# Fitting a minibinder to the sheet of an isochorismatase

The surface covered by this binder was one face of a β-sheet on an isochorismatase from Burkholderiaceae, a patch of aromatic and aliphatic side chains bordered by polar and charged ones. The binder was an 81-residue miniprotein. All structures and binding outcomes described here came from computation, and none was measured.

Target sequence: MNRVTPIQHSPYTVSVYPIEQEPGLWFATYMIAEYRNGAERIVANVAMRHDTHRSEARARQAARRAGEHAAARLRQQ

Starting binder sequence: MEEYSEEELKILRIAEEVMEELGVREDEVFIIVAGPTPRRLTVAIIYGGRLFNVSVKRSESEEEWRRRLRRLIRRVKEAMQ

Predicted complex (target, then binder):
Amino acid sequence: MNRVTPIQHSPYTVSVYPIEQEPGLWFATYMIAEYRNGAERIVANVAMRHDTHRSEARARQAARRAGEHAAARLRQQ
Amino acid sequence: MEEYSEEELKILRIAEEVMEELGVREDEVFIIVAGPTPRRLTVAIIYGGRLFNVSVKRSESEEEWRRRLRRLIRRVKEAMQ
Repeated sequence: MNRVTPIQHSPYTVSVYPIEQEPGLWFATYMIAEYRNGAERIVANVAMRHDTHRSEARARQAARRAGEHAAARLRQQ
Repeated sequence: MEEYSEEELKILRIAEEVMEELGVREDEVFIIVAGPTPRRLTVAIIYGGRLFNVSVKRSESEEEWRRRLRRLIRRVKEAMQ
């Protein structure tokens, strides 16, 4: 994960982390990293702790969508 | 900077104390506290693209929370090595 990724135009990458609060109750966090000149900087870390789902996959999908939407807004700056 | 409830702030403070005790620096990890259910709290730590978490009962004592957090943070520290 810490490998250098040369990406043009101040690229943002989204990572998601599903968390099982209790059996059958999931939420997720998304993180947005900016890679610039081989360096990684975390620019967002958002816990979607109230957006709960019955499966890991659904929580992951929800966090992926939210994170990609947020990253798209950062790119527009 | 999400607003935390008083109870969430309490467990966060305990987690920070345990991190200091075990030599895990605040700037090395990302810590998340969540309590979407009435009976439990979750403390999660992200390090190196990995997630470590524990769920504790709100009814447990501070000492029980500290014991569970020590186990959690030891796992994080082992991953740092």

In the starting model, the binder's Phe30, Ile32, Ala34, Ile46 and Leu51 lay against the target's Tyr17, Ile19, Phe27, Thr29, Met31 and Ile42. The binder's N-terminal residues gathered around target Arg49, while its Pro36, Thr42 and Ser55 met target Gln21.

Each mutant was made from, and compared with, the best design so far, called the template. Swaps always refer to binder positions.

## The binder's sheet and the loop after its first strand

The first mutant, A34D, replaced a first-strand alanine that rested on the target's Phe27 and Arg49. It was predicted to impair binding severely, and the starting design remained the template. No reliable complex was modelled. Although an arginine was nearby, the aspartate probably had too little room, or too little water for its charge, beside the aromatic ring.

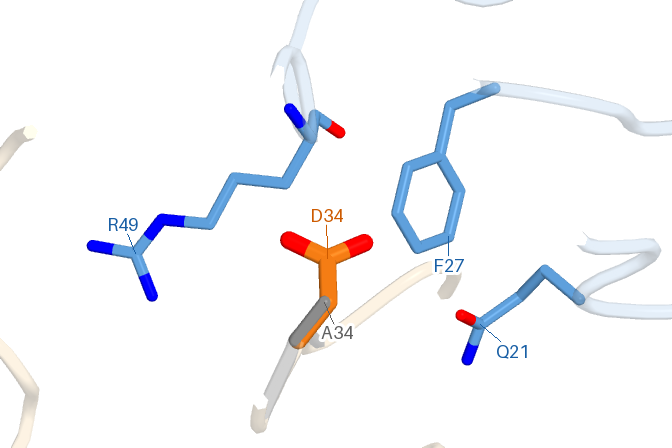
A34D laid onto the template's pose, with the old side chain gray, the new one orange, and target Gln21, Phe27 and Arg49 blue. In every panel, a dashed line is a polar contact in that particular model; a bond that most other predictions lack is treated as absent in the text.

In the following loop, T37S removed a methyl group from a threonine that only grazed target Gln21, Glu22 and Leu25. This swap was predicted to improve binding and entered the template. Ser37 hydrogen-bonded to target Glu22 and settled against target Gln21, bonding to it through the backbone. Binder Ala34 also gained a backbone hydrogen bond to that glutamine, and binder Arg39 formed a salt bridge with the glutamate. Binder Glu2 traded its salt bridge to target Arg49 for contact with His50. An unbranched side chain may have let the loop sit closer.

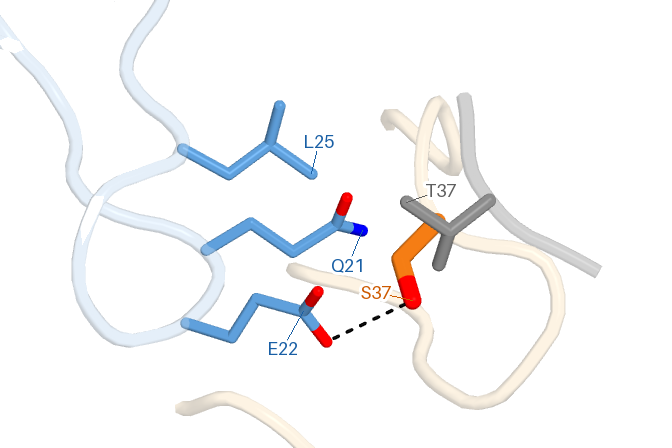
T37S beside target Gln21, Glu22 and Leu25.

I32S/L41Y changed an isoleucine that lay on target Thr29 and a second-strand leucine at the fringe of target Gln21. The pair was predicted to impair binding and was dropped. The model gave no dependable placement. Either lost hydrophobic contact at position 32 or added bulk at 41 could have been responsible.

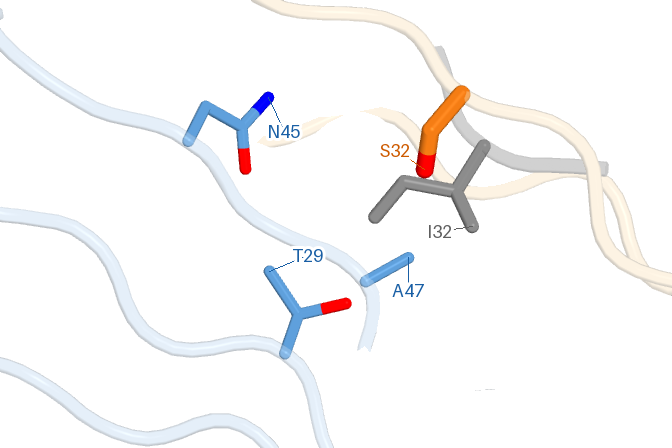
I32S near target Thr29, Asn45 and Ala47.

A34I/L51A enlarged the alanine over target Phe27 and Arg49 and shortened a third-strand leucine that covered target Tyr17 and Ile19. Predicted binding was impaired, so the template stood. Ile34 reached target Ile19 and Phe27 but left Arg49, while Ala51 retained only target Tyr17. Binder Phe30 and Pro36 lost contacts too. Crowding at one site and a gap at the other were both plausible causes.

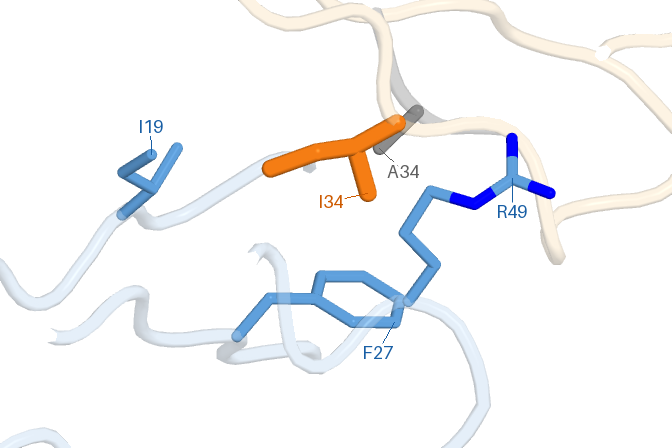
A34I with target Ile19, Phe27 and Arg49.

A34G/P38K removed the same alanine's methyl group and replaced a loop proline that had no lasting contact with the target. Together the swaps were predicted to improve binding, and both were carried forward. Gly34 kept the backbone hydrogen bond to target Gln21 but gave up the alanine's packing, and Lys38 found no steady partner. Binder Ser37 and Thr42 gained packing against target Glu22 and Gln21, respectively, while binder Glu2, Pro36 and Ser55 lost contacts. Both swaps could have freed the backbone to adjust, so neither could be credited alone.

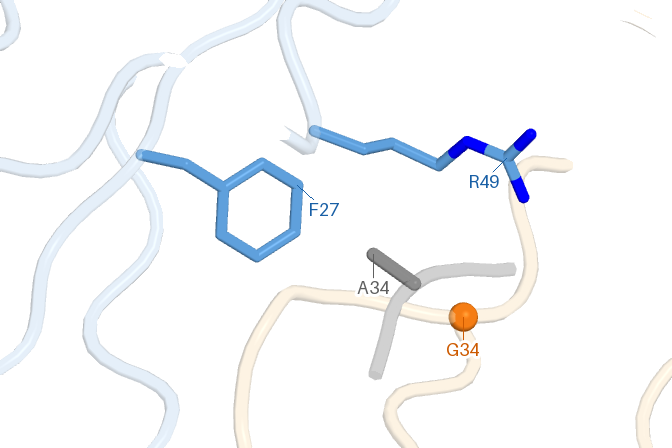
A34G facing target Phe27 and Arg49.

On the third strand, L51W/N53L altered the leucine over target Tyr17 and Ile19 and an asparagine that just brushed that isoleucine. A large impairment of binding was predicted, and the mutant was discarded. It had no trustworthy bound arrangement. Tryptophan may have been too large for the site, though the loss of the polar asparagine could also have mattered.

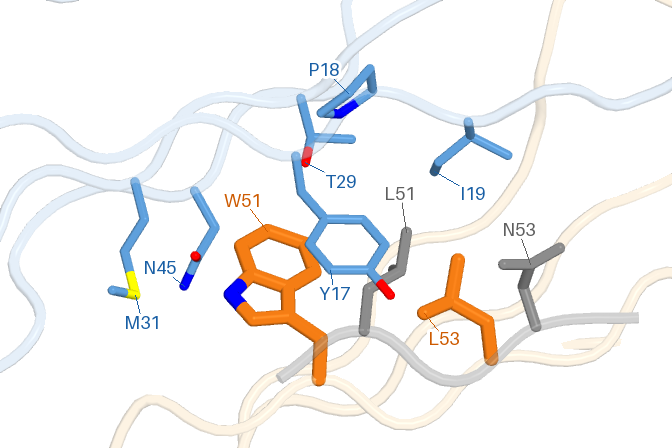
L51W/N53L with target residues including Tyr17, Ile19 and Met31.

## The loop along target Gln21 and Glu22

P36L replaced a proline nestled against the target's Leu25, Phe27 and Thr52. The swap was predicted to improve binding, giving a new template. Leu36 leaned on target His50 instead. Binder Ile32 now reached target Phe27, binder Ala44 met target Ile19, and binder Thr42 hydrogen-bonded to the backbone of target Glu20, although binder Ser37 and Arg40 lost contacts with target Gln21. Removing the proline ring seemingly let the two sheets seat differently, showing how a loop swap can act at a distance.

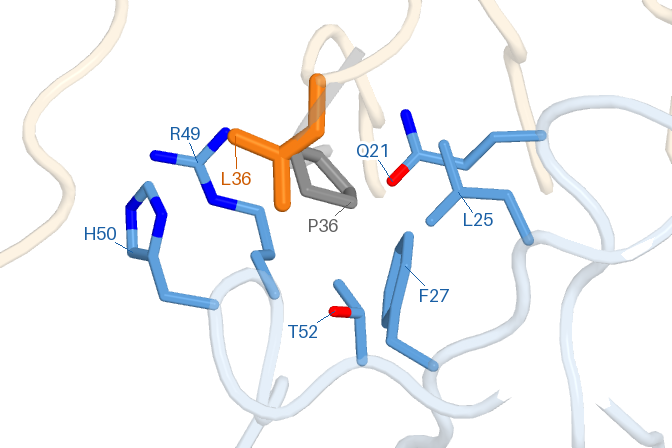
P36L among target residues including Leu25, Phe27, His50 and Thr52.

Next door, G35A added a methyl group to a glycine that lightly touched target Gln21 and Arg49. It was predicted to impair binding greatly, and glycine stayed. The binder could not be placed with confidence. Glycine fits tight spaces and adopts backbone angles that other residues resist, and either property may have been needed here.

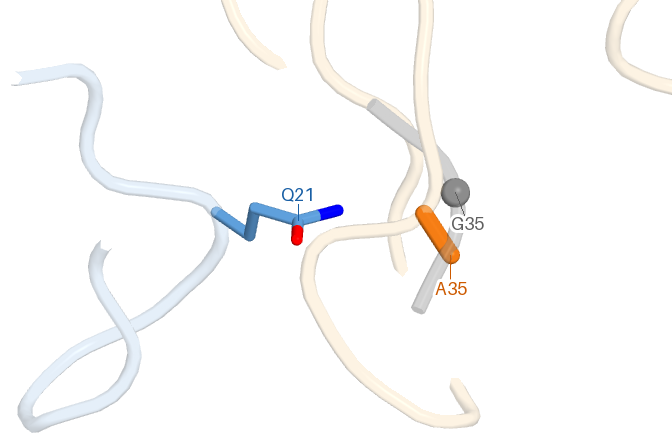
G35A laid onto the template's pose beside target Gln21.

S37T restored threonine where serine had hydrogen-bonded to and rested against target Glu22. Modelled binding was sharply impaired, and the template kept its serine. Thr37 touched target Gln21 and Glu22 without the hydrogen bond, and binder Thr42 lost its bond to target Glu20. The extra methyl probably kept the hydroxyl from lining up with the carboxylate.

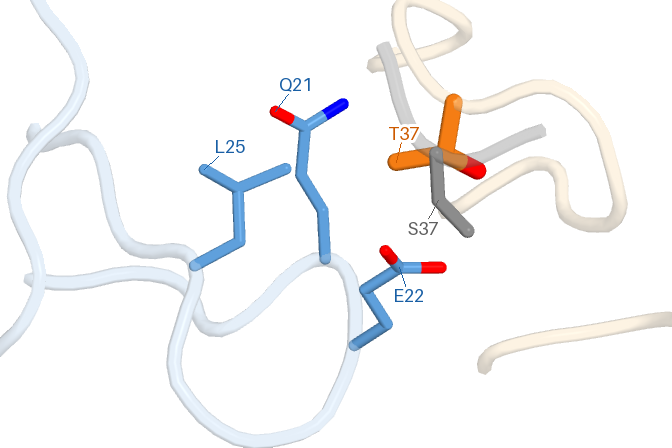
S37T next to target Gln21, Glu22 and Leu25.

F30L/L36P changed a first-strand phenylalanine lying on target Met31, Ile42 and Asn45, along with the leucine on target His50. The combination was predicted to impair binding heavily and was not kept. Leu30 held the same partners as phenylalanine. Pro36 returned to target Leu25, Phe27 and Thr52, and the earlier contacts with target Gln21 reappeared. However, binder Glu3 and Tyr4 let go of target Arg49, and binder Ile32 left target Phe27. Proline appeared to restore the older seating, though the smaller residue at 30 may have added to the cost.

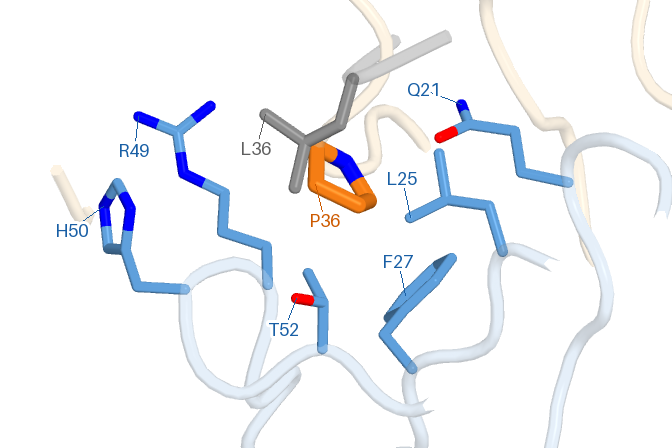
L36P with target residues including Leu25, Phe27, His50 and Thr52.

E2V/G34E replaced a glutamate that skimmed target Arg49 and a glycine that by now only skirted target Gln21 and Phe27. The prediction was for greatly impaired binding, leaving the template unchanged. No convincing complex emerged. An acid at position 34 recalled A34D and was the likelier cause, but the valine was not tested separately.

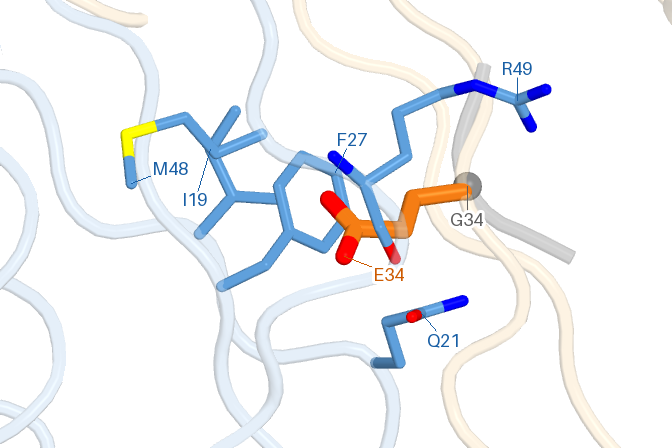
G34E laid onto the template's pose near target Ile19, Gln21, Phe27, Met48 and Arg49.

S37I put a hydrocarbon side chain in place of the serine bonded to target Glu22. It was predicted to impair binding severely and was set aside. Ile37 made no persistent contact with the target. Isoleucine branches close to the backbone, as threonine does, and also lacks a hydroxyl, which suggested that the site preferred a small, unbranched hydrogen-bond donor.

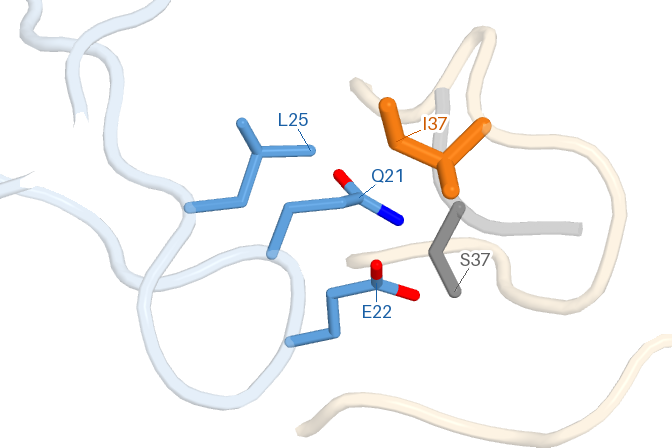
S37I alongside target Gln21, Glu22 and Leu25.

## The rim of the interface

F30Y added a hydroxyl to the ring on target Met31, Ile42 and Asn45. Predicted binding was essentially unchanged, and the template retained phenylalanine. Tyr30 still covered target Met31 and Ile42 but no longer Asn45. The ring presumably did the useful work, with no net gain from the hydroxyl.

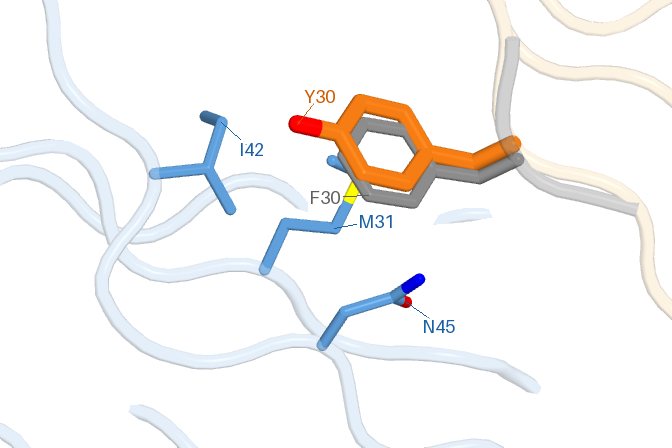
F30Y against target Met31, Ile42 and Asn45.

R40Y/S59T exchanged a second-strand arginine in marginal contact with target Gln21 and a loop serine with no stable target partner. This mutant was predicted to improve binding and became the template. Tyr40 lay against target Glu22, while Thr59 made no steady contact. Binder Thr42 packed against target Gln21 and binder Ser55 bonded to that residue's backbone, as contacts from binder Ile32 to target Thr29 and from binder Thr42 to target Glu20 lapsed. Its location made tyrosine the more plausible contributor, but no mutant isolated it.

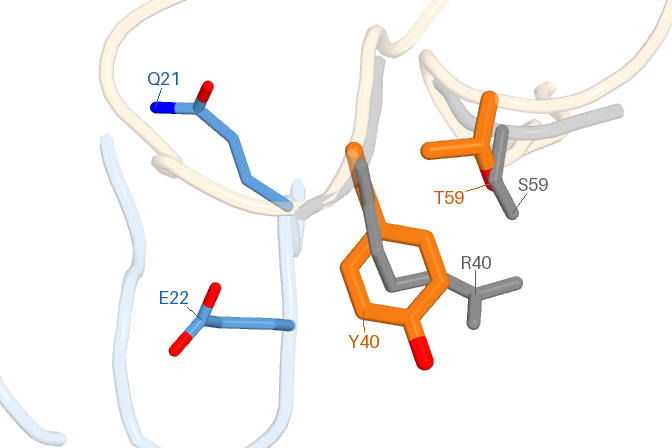
R40Y/S59T with target Gln21 and Glu22.

F30K/G34I replaced the ring on target Met31, Ile42 and Asn45 and the glycine just within reach of target Gln21, Phe27 and Arg49. The swaps were predicted to impair binding by a wide margin, and neither was kept. The binder's position was left uncertain. A charge on a largely hydrophobic patch and bulk at position 34 could each have disrupted the fit.

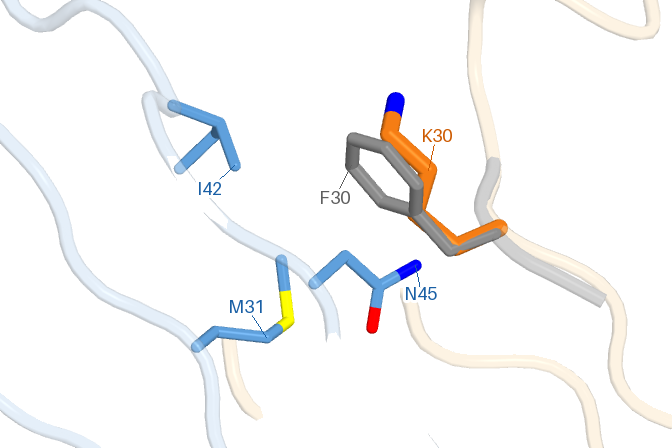
F30K laid onto the template's pose by target Met31, Ile42 and Asn45.

Near the N-terminus, Y4D substituted aspartate for a tyrosine that lay against target Arg49. Computed binding was strongly impaired, so tyrosine remained. No well-defined complex was found. An aromatic ring offers arginine a broad surface to lie on, which a short carboxylate apparently could not replace despite its complementary charge.

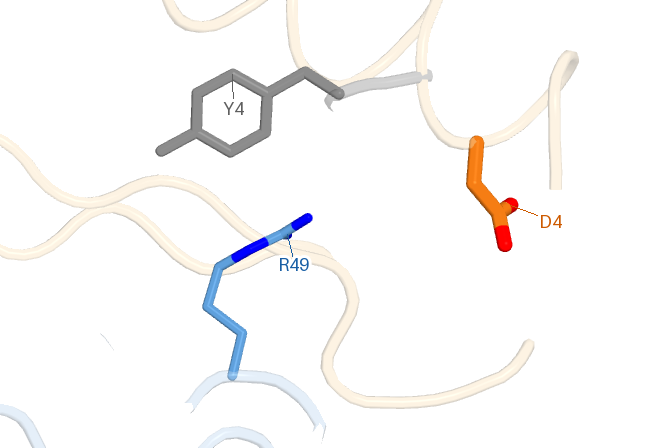
Y4D laid onto the template's pose next to target Arg49.

L36P/S37T returned two loop positions to their starting residues. Leu36 had touched target His50 and made a backbone hydrogen bond to target Gln21, while Ser37 had bonded to target Glu22. The double swap was predicted to impair binding greatly and was rejected. Pro36 spread over target Gln21, Leu25, Phe27 and Thr52, and Thr37 turned from target Glu22 to Gln21 and Leu25. Binder Ile32 and Tyr40 gained contacts too, but binder Tyr4, Phe30 and Ile32 parted from target Arg49, Asn45 and Phe27, respectively. Richer contact around the loop seemed to come at the expense of the wider fit.

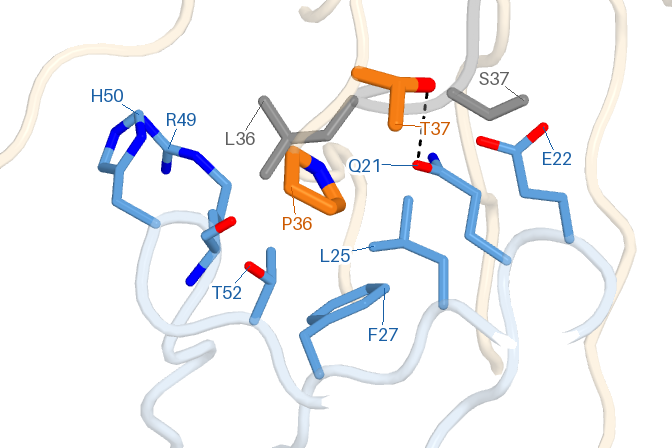
L36P/S37T among target residues including Gln21, Glu22, Phe27 and His50.

## The interface as a whole

The best design carried A34G/P36L/T37S/P38K/R40Y/S59T. Together these swaps were predicted to improve binding greatly over the start, and the interface was modelled with confidence.

Final binder sequence: MEEYSEEELKILRIAEEVMEELGVREDEVFIIVGGLSKRYLTVAIIYGGRLFNVSVKRTESEEEWRRRLRRLIRRVKEAMQ

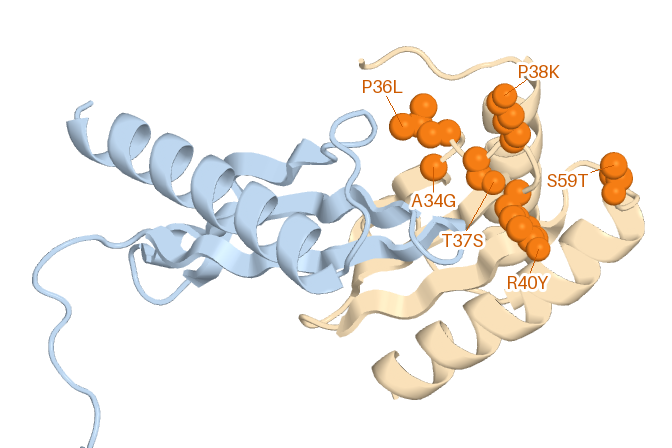
The whole final complex, with the target pale blue, the binder pale orange and the side chains that differ from the start as orange spheres.

On the target's sheet, the predictions favored hydrophobic cover. Binder position 30 accepted phenylalanine or tyrosine over target Met31 and Ile42, while binder Ile32, Ala44, Ile46 and Leu51 covered the area around target Tyr17, Ile19 and Phe27. Target Arg49 was held by the binder's aromatic Tyr4, a salt bridge from its Glu8, and backbone hydrogen bonds from its Glu3 and Val33. Along target Gln21, Glu22 and His50, the favored binder had glycines at 34 and 35, leucine at 36 and serine at 37, supported by its Tyr40, Thr42 and Ser55.

Single swaps argued against aspartate at binder position 4 or 34, even a methyl group at 35, proline at 36, and β-branched residues at 37. Paired swaps, with less certainty, argued against lysine at 30, serine at 32, bulk at 34, and a much larger or smaller residue at 51. Overall, the predictions favored a well-fitted hydrophobic sheet, an aromatic partner for the target's arginine, and small side chains where the binder's backbone ran close to the target.